Interviewer: The starting design is a 65-residue minibinder against the blue light- and temperature-regulated antirepressor YcgF from Vibrio.

The target is: MPLSRLIYASTMSTECNIDEIDRILASARTHNERNRVSGVLHYSNRYFFQYLEGEMAQVEDTYERIMVDPRHAALRLIDLSVVRERAFGDWTMAYVPESASLAALHQKFCGGEVFDPRSLSLAEALQVFEAFKHCLPTAHCERLRERHVLSTTRLGLGE

The binder is: SEARRRAERVKAAYLRLIQAINDLLQAQYNATHGSTDPEDVATRKGYREEILRLMRELVALQLAN

How does it sit?

Designer: Two helices meet the target. The first lays L17, I18 and I21 against target L77, on a strand. The second covers the target helix bearing E60, Y63, E64 and M67, and reaches target L80 and V82. These structures and all the binding effects, however believable, are computed rather than measured.

Interviewer: Does the binder substitution R48K help or hurt?

Designer: It is predicted to hurt badly. Arginine, in the second helix, lies against target M67 and V68, while lysine keeps only V68. Since the charge is unchanged, arginine's reach and broad tip probably matter.

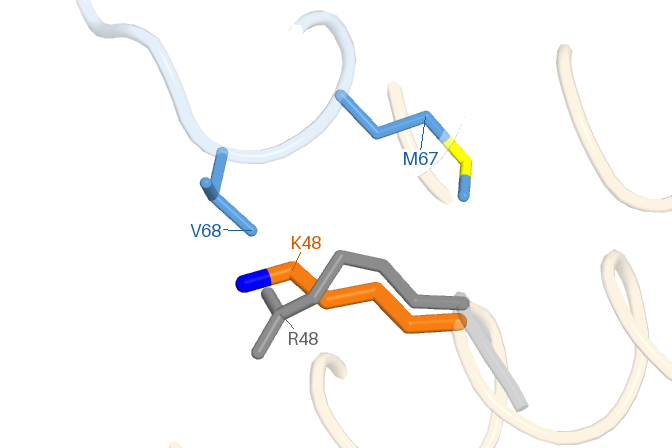
R48K beside target M67 and V68, with the old side chain gray, the new one orange and target residues blue. The close-ups each come from a single predicted structure, whose polar contacts are dashed; the text goes by what most predictions agree on, which may be fewer bonds.

Interviewer: Briefly, D40A and binding?

Designer: No real effect is predicted. Neither aspartate nor alanine at this second-helix position keeps in contact with the target.

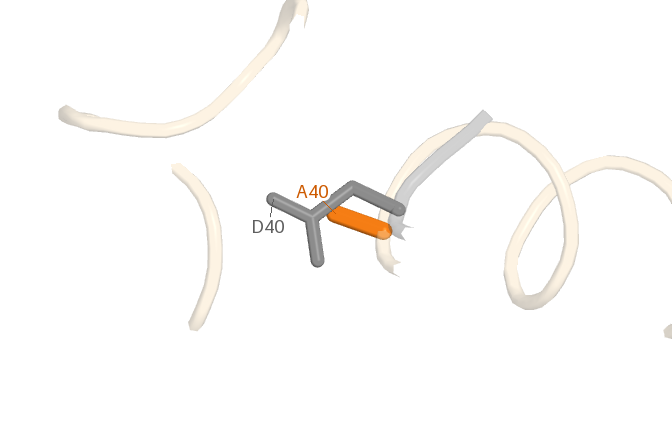
D40A, with no target residue near enough to draw.

Interviewer: What does L52R do to complex formation?

Designer: Complex formation is predicted to be disfavoured. Leucine, in the second helix, rests against target E60, E64 and M67. Arginine forms salt bridges with both glutamates but leaves M67, as does binder R48. The charge pairs apparently cannot repay the lost nonpolar packing.

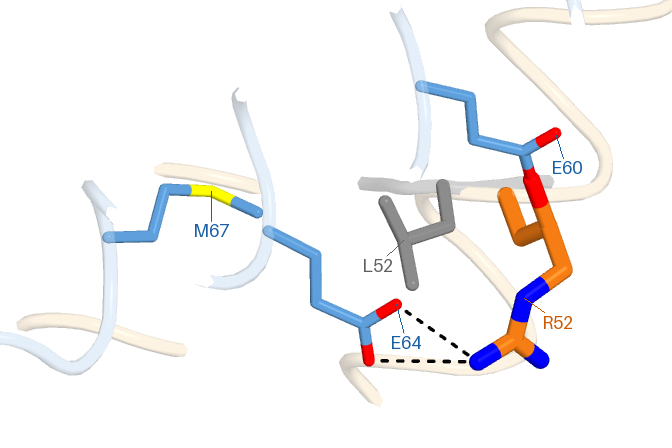
L52R with target E60, E64 and M67.

Interviewer: Is the binder worse after Y14M?

Designer: No, it should bind about the same, according to the predictions. This first-helix tyrosine hydrogen-bonds to the backbone of target I78. Methionine lies against target L77 and D79 instead, perhaps an even trade.

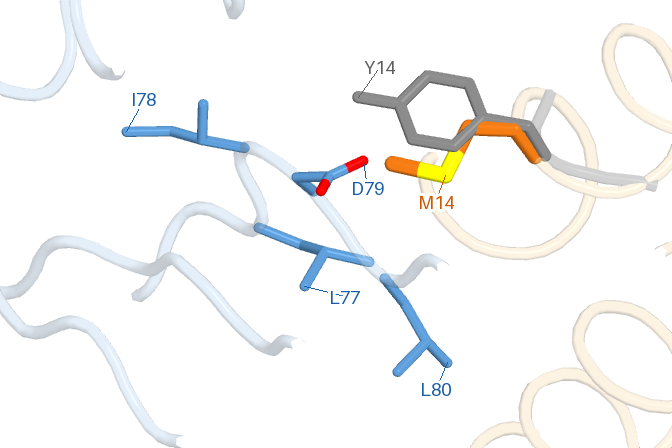
Y14M with target L77, I78, D79 and L80.

Interviewer: Does E39R help or hurt?

Designer: Neither, as modelled. The charge reverses, but at a second-helix site with no lasting target contact before or after.

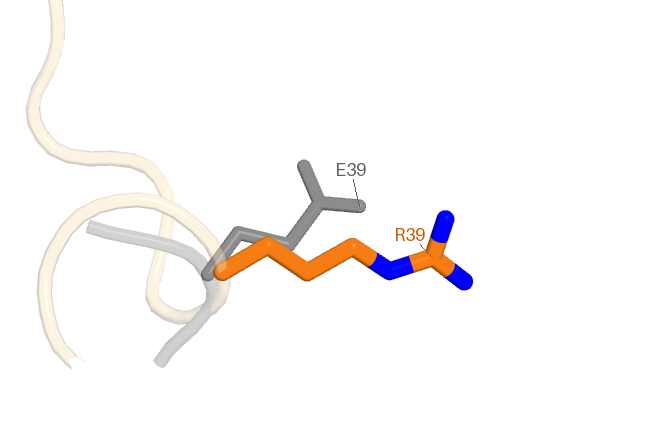
E39R, with no target residue within drawing range.

Interviewer: In brief, I18W and binding?

Designer: Little change is expected. In the first helix, isoleucine's packing against target L77 gives way to a hydrogen bond with that residue's backbone. There seems to be room for a larger side chain.

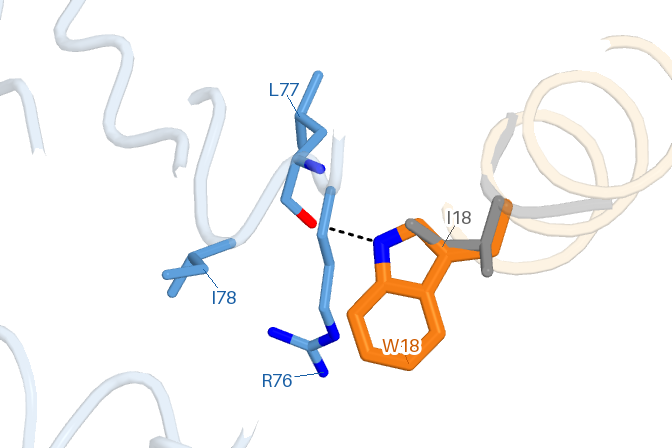
I18W with target R76, L77 and I78.

Interviewer: What is the outlook for the complex with L58F?

Designer: It is predicted to be strongly disfavoured. This second-helix leucine sits against target L80. With phenylalanine, the binder cannot be placed reliably, so there are no new contacts to interpret. The ring may be too bulky, but that is a guess.

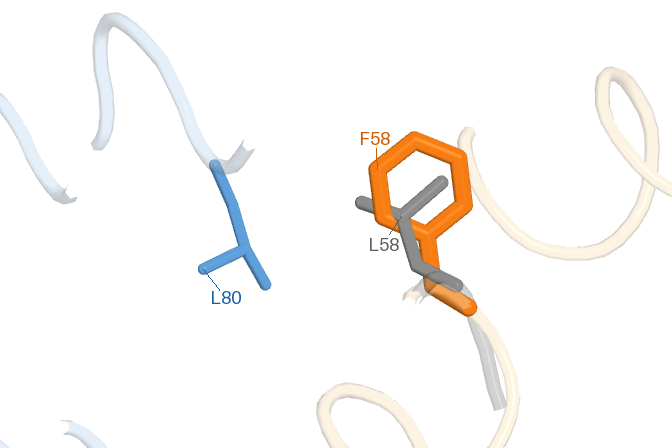
L58F with target L80.

Interviewer: Does I21V make a worse binder?

Designer: No, it is predicted to bind better, and it replaces the start as the best design so far. Valine keeps this first-helix contact with target L77, and binder Y14 now also leans on target I78. Trimming one carbon may let the helix settle more comfortably against the strand.

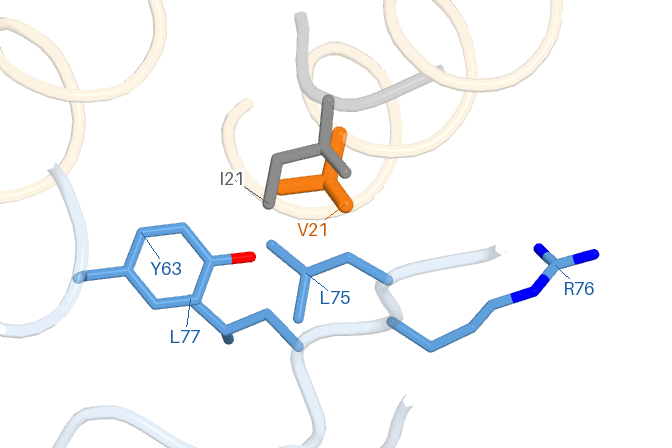
I21V with target Y63, L75, R76 and L77.

Interviewer: With I21V carried forward, does R4E help or hurt?

Designer: Neither, by prediction, so it is not kept. This early first-helix position makes no stable target contact with either charge.

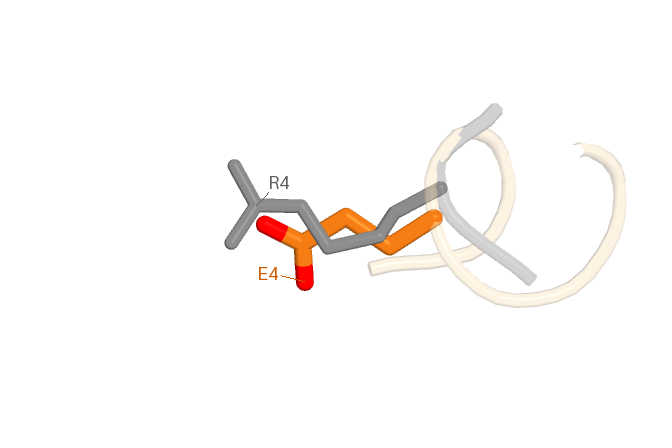
R4E, with no target residue close enough to show.

Interviewer: Briefly, A31K and binding?

Designer: It improves predicted binding, making I21V/A31K the best design so far. Neither residue, late in the first helix, holds a target contact, but the binder shifts. Its Y14 leaves target I78 and hydrogen-bonds to target D79 and the L80 backbone. Binder I18 gains target D79, while binder L17 loses target L77. The contacts don't explain why lysine causes this shift.

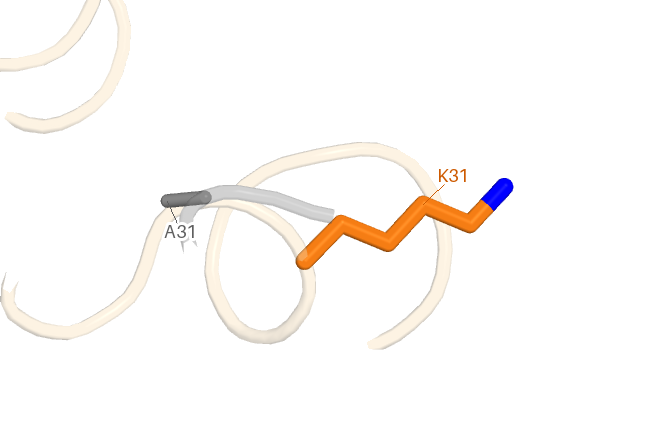
A31K, with the old binder laid onto the new pose and no target residue near enough to draw.

Interviewer: On that background, how does Y29W affect complex formation?

Designer: It is predicted to leave it largely unaffected. In the shifted pose, this first-helix tyrosine touches target M67 and L75 and hydrogen-bonds to the M67 backbone. Tryptophan rests on target A73 instead, and binder N30 and H33 lose contacts. The larger ring may compensate.

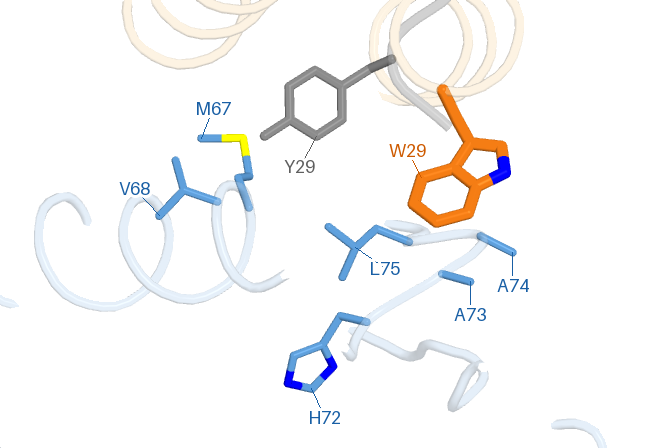
Y29W with target M67, A73, L75 and their neighbours.

Interviewer: Is the Y29R variant worse than the best design so far?

Designer: Yes, it is expected to bind worse. Arginine gives up tyrosine's hold on target M67 and L75 and finds no steady partner. Binder Y14 and L17 return to their earlier contacts, suggesting that a ring here supports the shifted arrangement.

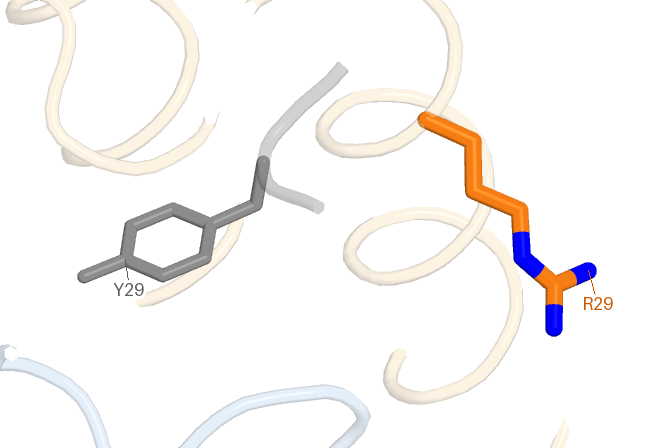
Y29R, with the old binder overlaid on the new pose and no target residue within drawing range.

Interviewer: Does N30M help or hurt?

Designer: Neither, as computed. This first-helix asparagine touches target A74 and hydrogen-bonds to the backbone of target L75. Methionine lies against target A73 and L75, while binder Y29 loses L75. The new packing plausibly offsets the losses.

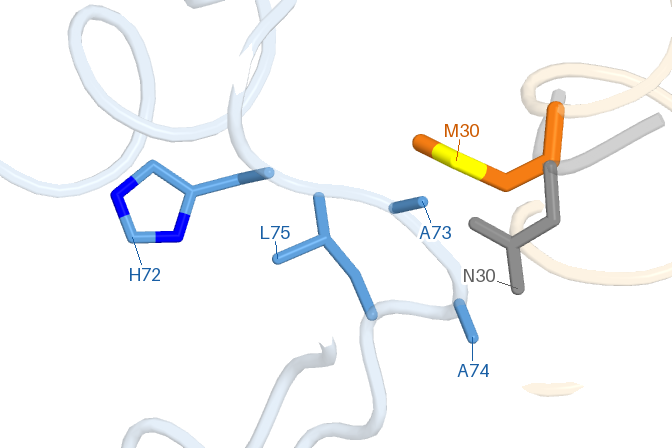
N30M with target H72, A73, A74 and L75.

Interviewer: In short, Y29E and binding?

Designer: It impairs predicted binding. Glutamate loses target M67 and L75, and binder Y14 again returns to target I78. Both charges fare worse while tryptophan is tolerated, so the position seems to need a large, uncharged ring.

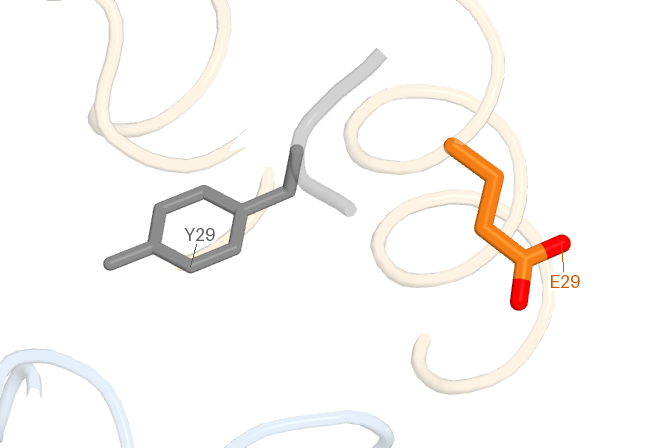
Y29E, with the old binder laid onto the new pose and no target residue close enough to show.

Interviewer: What do you predict for the complex with I18V?

Designer: Its formation is predicted to be disfavoured. Isoleucine spans target L77 and D79, whereas valine only grazes L77. The binder moves, its N22 loses a hydrogen bond to the L77 backbone, and its Y14 goes back to target I78. Valine is probably too short, which fits tryptophan being tolerated, although that was before the shift.

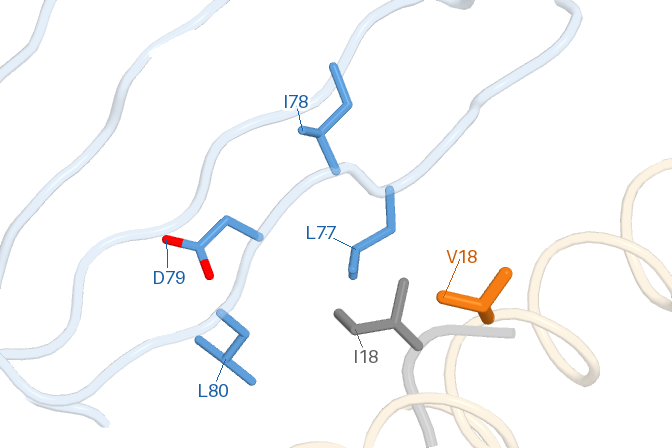
I18V with target L77, I78, D79 and L80.

Interviewer: Is the binder worse after L52F?

Designer: No, modelled binding is about the same. Phenylalanine keeps leucine's contacts with target E60, E64 and M67, though binder Y29 moves from target M67 and L75 to A73. Unlike arginine, it preserves nonpolar contact with M67, which may be what counts here.

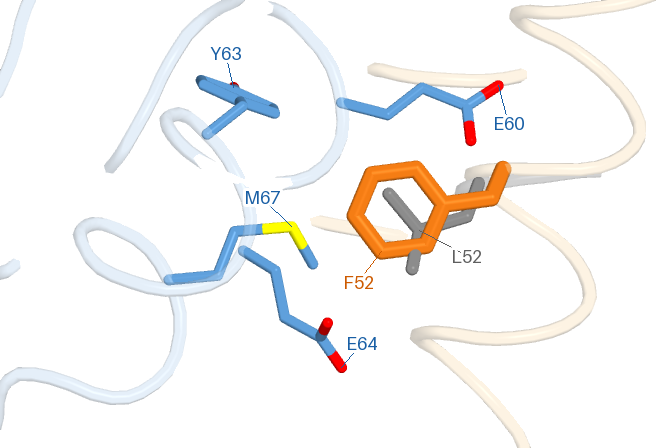
L52F with target E60, Y63, E64 and M67.

Interviewer: Does H33N help or hurt?

Designer: Neither, in the predictions. This loop histidine nestles against target P70, H72 and A73, hydrogen-bonding to the backbones of the first two. Asparagine keeps only the H72 bond, so the other contacts appear dispensable.

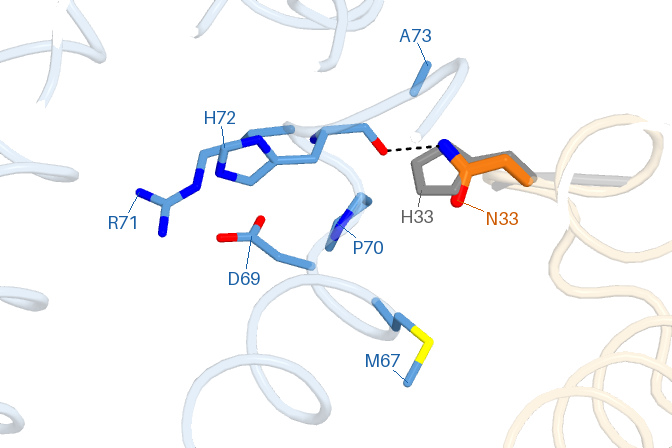
H33N with target P70, H72, A73 and nearby residues.

Interviewer: Which design is best overall?

Designer: I21V/A31K, which is predicted to bind far better than the start and has a confidently modelled interface.

Its sequence is: SEARRRAERVKAAYLRLIQAVNDLLQAQYNKTHGSTDPEDVATRKGYREEILRLMRELVALQLAN

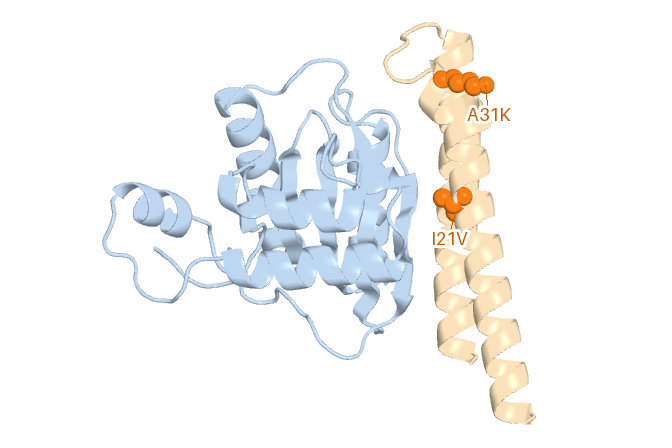
The final complex, with the target pale blue, the binder pale orange and the I21V/A31K side chains as orange spheres.

Interviewer: So what does this target want from a binder?

Designer: Along the first helix, the predictions favour carefully sized nonpolar side chains against target L77: valine at binder position 21, but something larger than valine at 18. They favour an aromatic ring at 29, near target M67 and L75, and lysine at 31, whose benefit seems indirect. Binder Y14, N22 and N30 add hydrogen bonds to the target backbone, though methionine is tolerated at 30 and, in the starting design, at 14.

Along the second helix, they favour arginine at 48 and leucine or phenylalanine at 52, both covering target M67, and leucine at 58 against target L80. Binder R56 pairs with target E60, and binder Q62 bonds to the backbones of target L80 and V82, but no variant tests either.

The predictions argue against lysine at 48, phenylalanine at 58, and trading packing for charge at 29 or 52. Changing the charge at 4, 39 or 40, away from the interface, offers no predicted gain.